Recognition of a cyanobacterial rhodanese domain by an antibody Fv

The starting design is an antibody Fv that sits against a surface made mostly of loops on its target, a rhodanese domain-containing protein from Cyanophyceae. All structures and outcomes described here are computed predictions, and none is a laboratory measurement.

Target sequence: MSPEAKPPTVNQTSLEQTLPIPPEQQMPVSSPQALKQRLEWGEPALTILDARDNESFLEEHITGAMLLEFVEDSLSSMSDDRDIYVYADGEENAKQAAEKLRNKGFNRVSRIEGGLANWKSIAGPTEGRAA

Starting design: VH: QVQLVQSGAEVKKPGASVKVSCKASGYTFRSYYLSWVRQAPGQGLEWMGVIYGNGATYYAQKLQGRVTMTTDTSTSTAYMELRSLRSDDTAVYYCARNNYRAFSVWGQGTTVTVSS VL: DIQMTQSPSSLSASVGDRVTITCRASEDIDKYLSWYQQKPGKAPKLLIYAADELQTGVPSRFSGSGSGTDFTLTISSLQPEDFATYYCQQSDDGYTFGQGTKLEIK

Modelled complex:
Amino acid sequence: MSPEAKPPTVNQTSLEQTLPIPPEQQMPVSSPQALKQRLEWGEPALTILDARDNESFLEEHITGAMLLEFVEDSLSSMSDDRDIYVYADGEENAKQAAEKLRNKGFNRVSRIEGGLANWKSIAGPTEGRAA
Amino acid sequence: QVQLVQSGAEVKKPGASVKVSCKASGYTFRSYYLSWVRQAPGQGLEWMGVIYGNGATYYAQKLQGRVTMTTDTSTSTAYMELRSLRSDDTAVYYCARNNYRAFSVWGQGTTVTVSS
Amino acid sequence: DIQMTQSPSSLSASVGDRVTITCRASEDIDKYLSWYQQKPGKAPKLLIYAADELQTGVPSRFSGSGSGTDFTLTISSLQPEDFATYYCQQSDDGYTFGQGTKLEIK
Repeated sequence: MSPEAKPPTVNQTSLEQTLPIPPEQQMPVSSPQALKQRLEWGEPALTILDARDNESFLEEHITGAMLLEFVEDSLSSMSDDRDIYVYADGEENAKQAAEKLRNKGFNRVSRIEGGLANWKSIAGPTEGRAA
Repeated sequence: QVQLVQSGAEVKKPGASVKVSCKASGYTFRSYYLSWVRQAPGQGLEWMGVIYGNGATYYAQKLQGRVTMTTDTSTSTAYMELRSLRSDDTAVYYCARNNYRAFSVWGQGTTVTVSS
Repeated sequence: DIQMTQSPSSLSASVGDRVTITCRASEDIDKYLSWYQQKPGKAPKLLIYAADELQTGVPSRFSGSGSGTDFTLTISSLQPEDFATYYCQQSDDGYTFGQGTKLEIK
């Protein structure tokens, strides 16, 4: 389906060079594979927010994630157009976090499907005491 | 607020080219991709292509070879050029901002009339 | 090429009616589908994205449903300002619009 409809590669250039097509931008829900692909591409200004509690965050979180609780006051200084990915414990909590962010005016918020567990299942890098 | 403002109406002869501009304001221009969509009189919407933040393009197969989409990030302006015009290219041409794989913001449209 | 077929191509309804418009994709497009409203002489306006997400500022009487190949736009209580043409659009591979559904209010 959508993850398999990838852009053409640049190495098909025997006739003419073209710019590489970047990975697809976020949907309201993103697979961990889609996020990993964008990170590996080097998409600038991707923001990953962990909406779990501080103990869970310190134990293990997605590499580069910030704890939402700790950065909430700083969010008002970010562009409304920044790419935000959010994850939590369970789908309901992630949905609530995403709605909160959209209510603050952010136009680009995506939930990471399956949270930290799904991220780890595809060998996504993590940080923390248990990483 | 968020706006896409397009250049004015054009009248062209068959075989000519047209270049429509789309100036963006009120948002971070390179954070979004931008598509062009056209609509012939009394007809439905036809997607023409998309230009990505890095300048890469992906065109509708029907228009491949006749269309060029570009951006000037210093002026937050997108351009669509359609070459070798034919009478069935007569349409209103829209630019539209992509978000969540949908067209969340649209320009006002530019009427291009191709007649001998 | 993914083809999008809307049904019906036109309909008439009264203020207050529940209206349903359907859209069928020629192949599975997951939930990569959006709905637009267009009034004569105006640009289209996004109503629904990701099959069922309501765009900000759109009245709650509009809703979307479906996944895979069959999708529905519903207007729960038709208002006079809902007279327009409605388009679906797939965004799984490229972008393809349905042919449109003209809604007339009597």

Numbering runs sequentially along each chain. Antibody residues are marked heavy-chain or light-chain, and all others belong to the target.

In CDR-H1, heavy-chain T28 and Y32 hydrogen-bond to target D81, while heavy-chain Y33 lies against target Q25. CDR-H2 covers the nonpolar target stretch from L19 to P22. In CDR-H3, heavy-chain Y100 rests on target Q26, M27 and P28 and hydrogen-bonds to R102 and the V109 backbone, while heavy-chain R101 forms a salt bridge with target E24. Light-chain Y32, Y49 and A50 gather around target M27 and P28. This design is the first template, the running best on which each candidate is built.

1. Heavy-chain R101N with light-chain G94Y makes predicted binding much weaker. The asparagine still reaches target E24 and M27, but a hydrogen bond replaces the salt bridge, and the Fv shifts. The new tyrosine finds no lasting partner. Loss of the charge pair is a plausible cause, though the mutations are not tested separately.

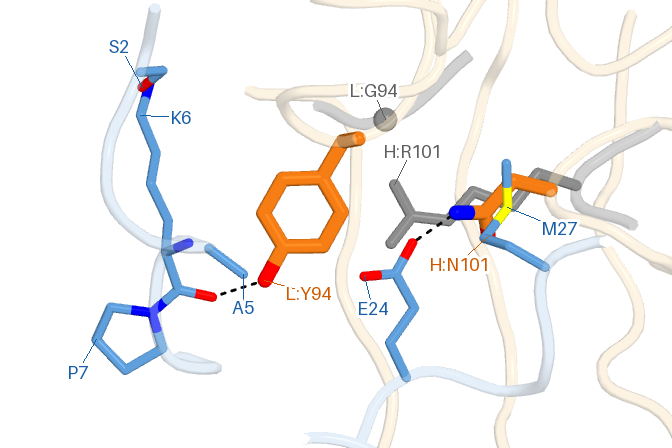
Heavy-chain R101N and light-chain G94Y are shown with target K6, E24 and M27, with old side chains gray, new ones orange and target residues blue. Only one of the repeated predictions is pictured each time, with dashes for its possible hydrogen bonds; the discussion ignores those that don't recur across predictions.

2. Heavy-chain Y33S and G55N with light-chain D92F give a predicted loss. Serine gives up the tyrosine's packing against target Q25 and its hydrogen bond to the P23 backbone, while the other mutated sites remain peripheral. The Fv moves, bringing heavy-chain N54 against target P22 but breaking the backbone hydrogen bond between heavy-chain S31 and target Q25.

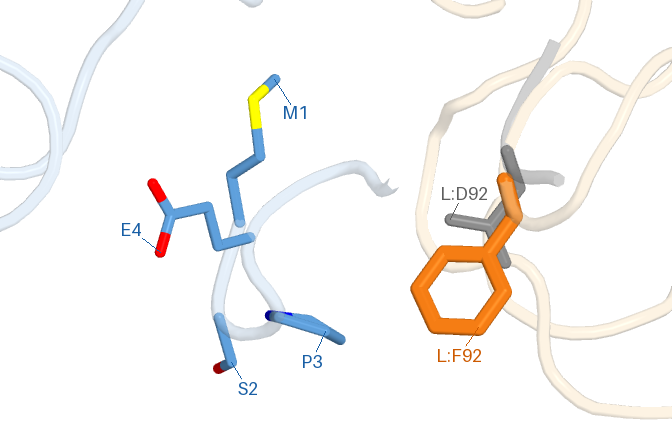
Light-chain D92F is shown with target M1, S2, P3 and E4.

3. Heavy-chain Y32F with light-chain D92K and D93Y brings a large predicted loss. The Fv cannot be placed reliably, so its new contacts are unknown. Phenylalanine lacks the hydroxyl that lets tyrosine bond to target D81, which may matter, but the light chain also loses two negative charges at sites with little or no target contact.

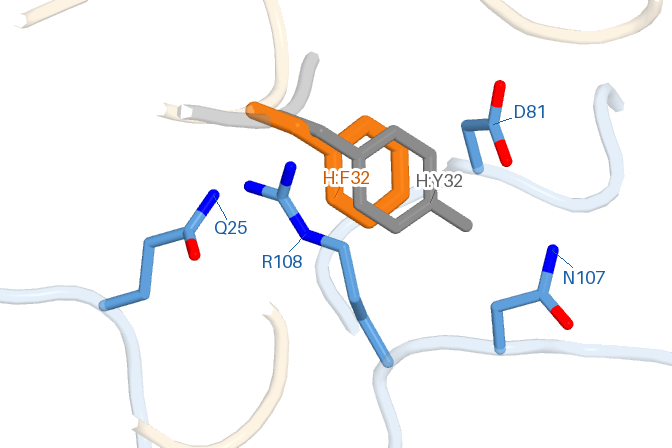
Heavy-chain Y32F is shown with target Q25, D81, N107 and R108.

4. With heavy-chain Y33N and light-chain G94Y, predicted binding is stronger. The asparagine only grazes target Q25 and drops the bond to the P23 backbone, and heavy-chain Y100 leaves target Q26. In exchange, the new tyrosine brushes target I21, heavy-chain Y58 settles against that residue, and heavy-chain N54 meets target P22. Better coverage of this nonpolar patch may explain the gain. Light-chain G94Y is evidently acceptable here, which casts suspicion on heavy-chain R101N in candidate 1. The present candidate becomes the template.

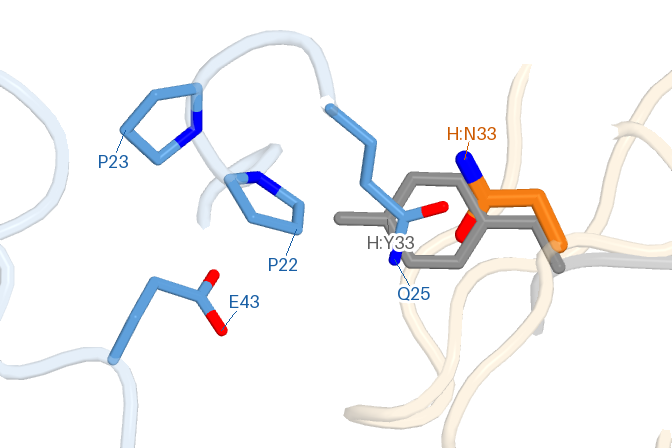
Heavy-chain Y33N is shown with target P22, P23 and Q25.

5. Heavy-chain Y27L, T57L and N99R weaken predicted binding sharply. No dependable model of the complex emerges. In the template, the first two sites only skim the target, whereas heavy-chain N99 hydrogen-bonds to the target N107 backbone. A long, charged arginine may fit that site poorly, although any of the three mutations could contribute.

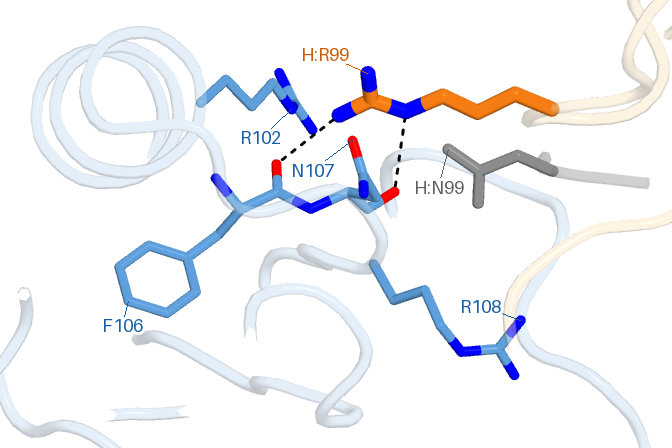
Heavy-chain N99R is shown with target R102, F106, N107 and R108.

6. Heavy-chain N33F and R101N with the light-chain reversion Y94G produce a predicted loss. Phenylalanine gains packing against target P22 and Q25, but the asparagine keeps only the arginine's contact with M27 and no longer reaches E24. Heavy-chain Y58 also leaves target I21. The added aromatic contact apparently cannot repay what is removed.

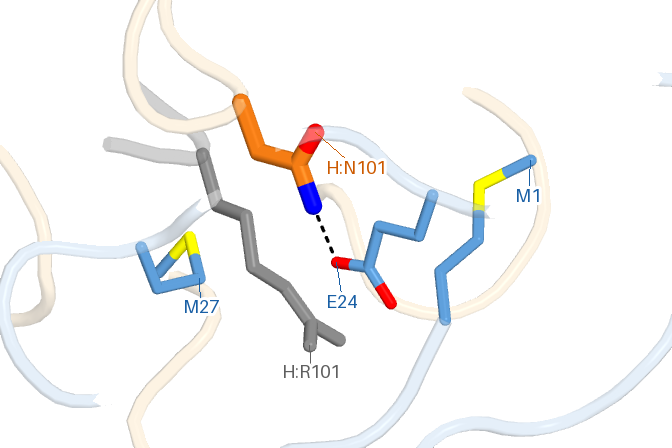
Heavy-chain R101N is shown with target M1, E24 and M27.

7. Heavy-chain Y32H, G55R and Y100I leave predicted binding far weaker. The placement of the Fv is too uncertain to show new contacts. The candidate replaces the tyrosine that bonds to target D81 and the one that bonds to R102 and V109, so it probably disturbs separate anchors at once.

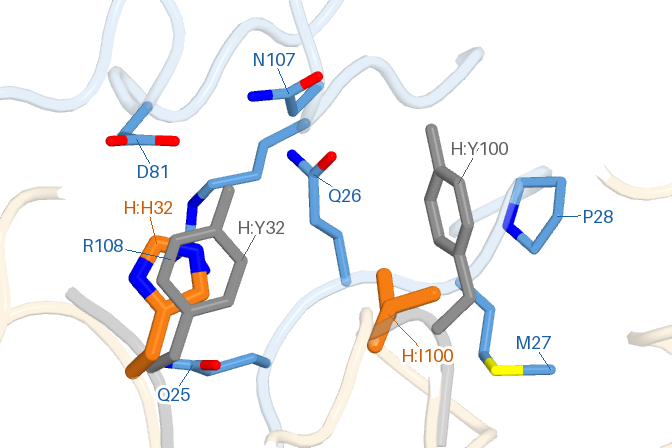
Heavy-chain Y100I and Y32H are overlaid on the template's pose, with target M27, P28, D81 and R108.

8. Pairing heavy-chain Y100I with light-chain A50F causes a large predicted loss. Isoleucine preserves the packing against target M27 and P28, but its side chain cannot bond to R102 or the V109 backbone. As the Fv shifts, phenylalanine extends from target P28 to V29, light-chain E53 forms a salt bridge with target R111, and heavy-chain Y58 loses target I21. The new contacts seem a poor substitute for the tyrosine's ring and hydroxyl.

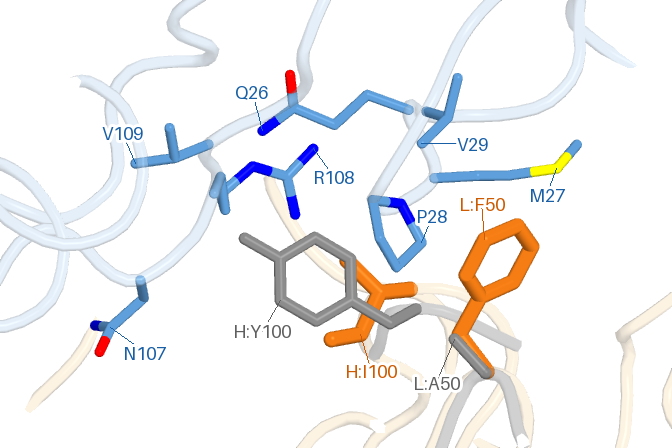
Heavy-chain Y100I and light-chain A50F are shown with target M27, P28, V29 and V109.

9. After heavy-chain Y52N and N99R, predicted binding is much weaker. Arginine retains the bond to the target N107 backbone, so it can make that contact. The small asparagine, however, hardly reaches target P22, where tyrosine covers both I21 and P22. In the shifted complex, heavy-chain N54 loses target P20 and P22, and heavy-chain A56 loses target L19. This loosening of CDR-H2 is the likelier explanation.

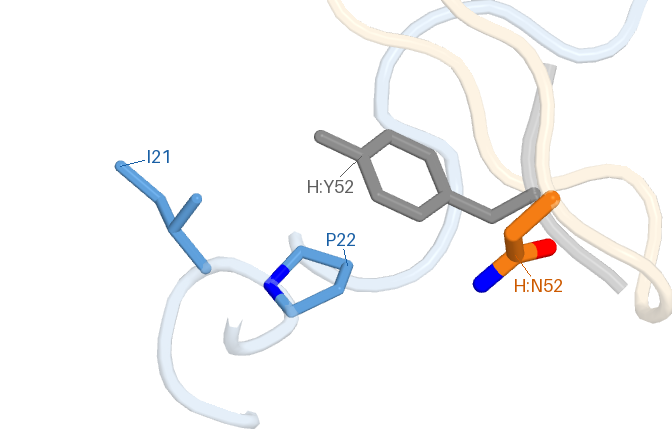
Heavy-chain Y52N is shown with target I21 and P22.

10. Heavy-chain Y27G, T28A and Y52H incur a large predicted loss. Histidine still lies against target I21 and P22, and glycine remains at the edge of D81. Alanine keeps only the backbone hydrogen bond to D81, and heavy-chain Y32 loses its own bond to that residue. The Fv shifts, giving up other packing at target I21 and E24 while light-chain D92 gains a salt bridge to target K6. Erosion of the polar network around D81 probably contributes.

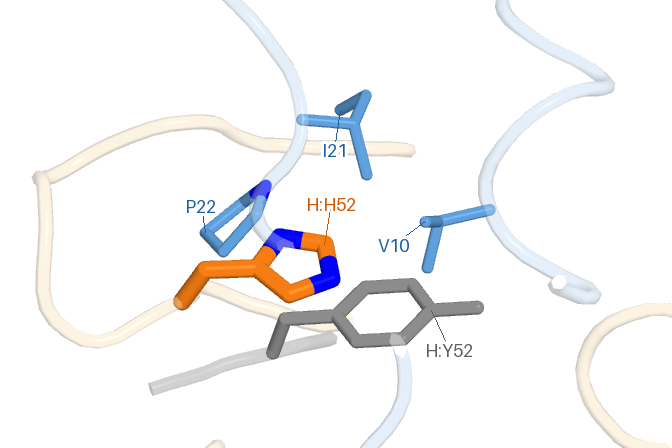
Heavy-chain Y52H is shown with target V10, I21 and P22.

11. With heavy-chain Y52F and light-chain A50Y, predicted binding is weaker. Phenylalanine maintains contact with target I21 and P22, and the new tyrosine reaches M27 as well as P28. The Fv moves, and heavy-chain Y100 gains a bond to the target N107 backbone. These contacts do not explain the loss.

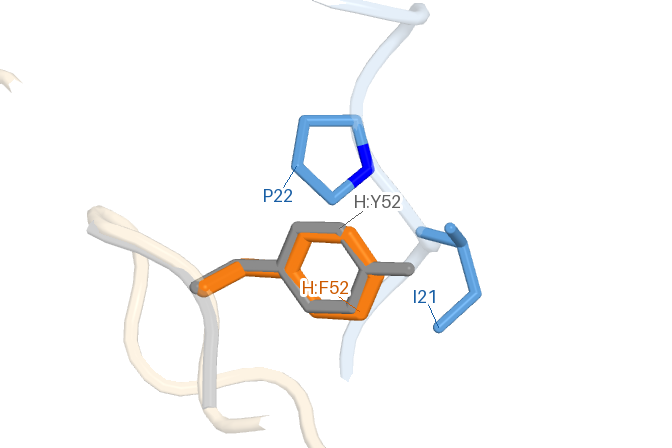
Heavy-chain Y52F is shown with target I21 and P22, with the template overlaid on the new pose.

12. Heavy-chain N33S and A56L with light-chain A50F yield a predicted loss. Serine, like asparagine, only grazes target Q25. Leucine meets target E16 and P22 in place of L19 and I21, and heavy-chain Y52 and Y58 also leave target I21 as the Fv shifts. Phenylalanine spreads over target M27 to V29 and heavy-chain Y100 gains contacts, but uncovering target I21 may cost more.

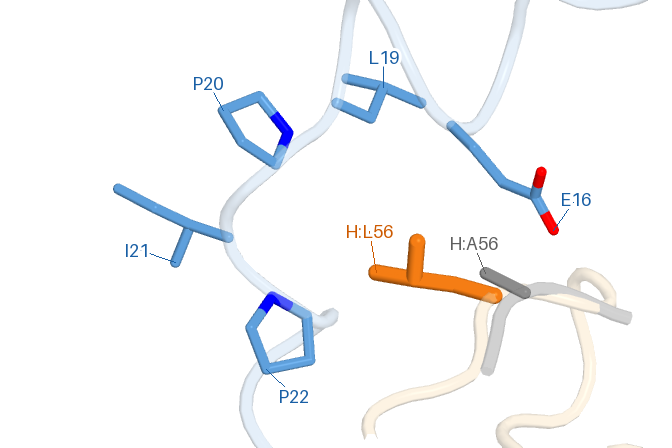
Heavy-chain A56L is shown with target E16, L19, I21 and P22, with the template overlaid on the new pose.

13. Heavy-chain G55K and light-chain Y32I greatly weaken predicted binding. The Fv adopts a different pose, in which lysine has no steady partner and isoleucine meets target P28 instead of M27. Either losing a flexible glycine near target L19 or removing the ring from M27 could be responsible.

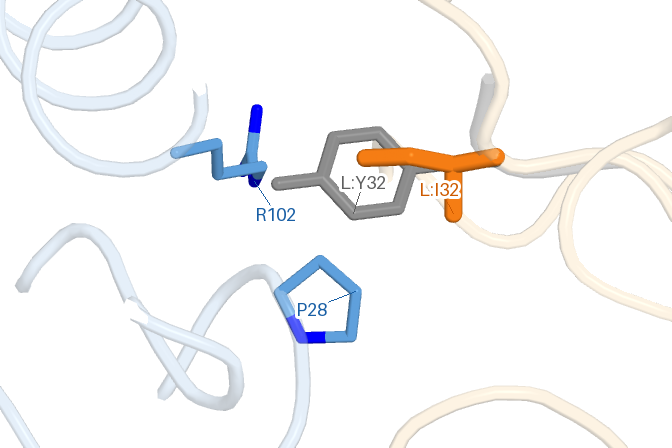
Light-chain Y32I is shown with target P28 and R102, with the template overlaid on the new pose.

14. Heavy-chain Y32E with light-chain Y94M results in a large predicted loss. Glutamate forms a salt bridge with target R108 but gives up the tyrosine's packing and its bond to D81, a carboxylate that may now repel it. Neighboring heavy-chain T28 and S31 also lose contacts, although heavy-chain N33 closes on target Q25. Methionine makes no lasting contact, and heavy-chain Y58 again leaves target I21.

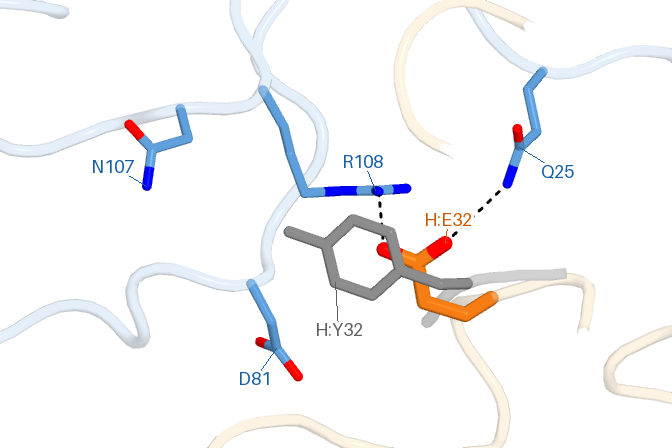
Heavy-chain Y32E is shown with target Q25, D81, N107 and R108.

15. Heavy-chain A56T and Y100L make predicted binding far weaker. No trustworthy pose is available to inspect. Leucine, like isoleucine, cannot supply the tyrosine's side-chain hydrogen bonds, while threonine adds bulk and polarity at a site facing target L19 and I21. Both changes may contribute.

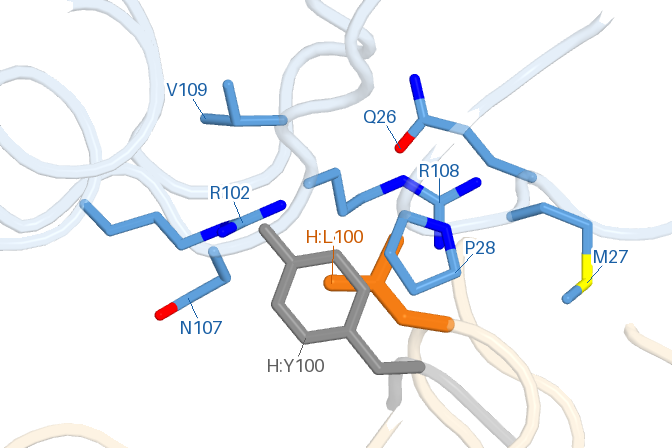
Heavy-chain Y100L is shown with target M27, P28, R102 and V109.

16. Heavy-chain N98L with light-chain D30S and K31N gives a predicted gain. None of the original residues contacts the target steadily, and of the replacements only light-chain N31 brushes it, at M27. Direct contacts therefore do not account for the gain, though changes in loop support or local charge might. All three mutations are kept.

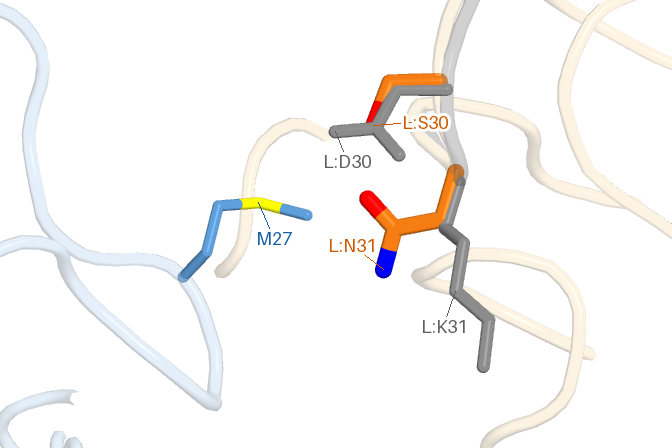
Light-chain K31N and D30S are shown with target M27.

Candidate 16 is the best design overall, with a confidently modelled interface and stronger predicted binding than the start. It carries heavy-chain Y33N and N98L and light-chain D30S, K31N and G94Y.

Final design: VH: QVQLVQSGAEVKKPGASVKVSCKASGYTFRSYNLSWVRQAPGQGLEWMGVIYGNGATYYAQKLQGRVTMTTDTSTSTAYMELRSLRSDDTAVYYCARLNYRAFSVWGQGTTVTVSS VL: DIQMTQSPSSLSASVGDRVTITCRASEDISNYLSWYQQKPGKAPKLLIYAADELQTGVPSRFSGSGSGTDFTLTISSLQPEDFATYYCQQSDDYYTFGQGTKLEIK

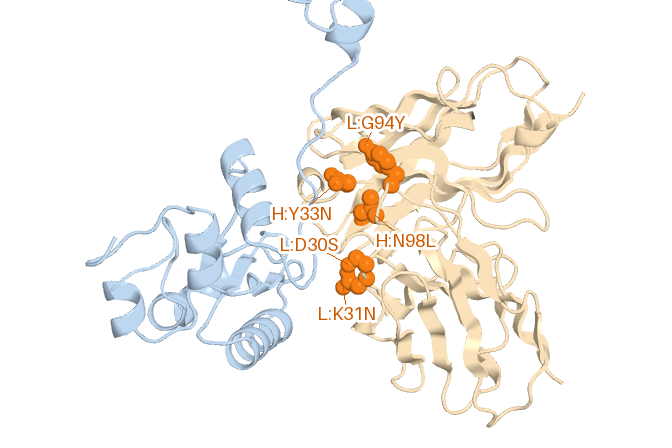
The whole final complex shows the target in pale blue and the Fv in pale orange, with side chains that differ from the start as orange spheres.

The predictions favor a binder that holds three parts of this target together. Around target D81 and R108, they favor the neutral, hydroxyl-bearing side chains of heavy-chain T28 and Y32. Along target L19 to P22, they favor aromatic cover from heavy-chain Y52 and Y58, a hydrogen bond from heavy-chain N54, and small residues at heavy-chain positions 55 and 56. Around target E24, M27 and P28, they favor heavy-chain Y100, which both packs and bonds to the target V109 backbone, flanked by polar heavy-chain N99 and positive heavy-chain R101. Aromatic light-chain Y32 and Y49 and a small light-chain A50 complete that site.

The changes to avoid, on these predictions, are aliphatic replacements for heavy-chain Y100, an acid beside target D81, a short neutral residue in place of heavy-chain R101, and large rings at light-chain position 50. Every candidate combines mutations, so these preferences remain inferences. The predicted gains come from changes around the main anchors that leave those residues in place, whereas an extra salt bridge or added packing does not compensate for disturbing them.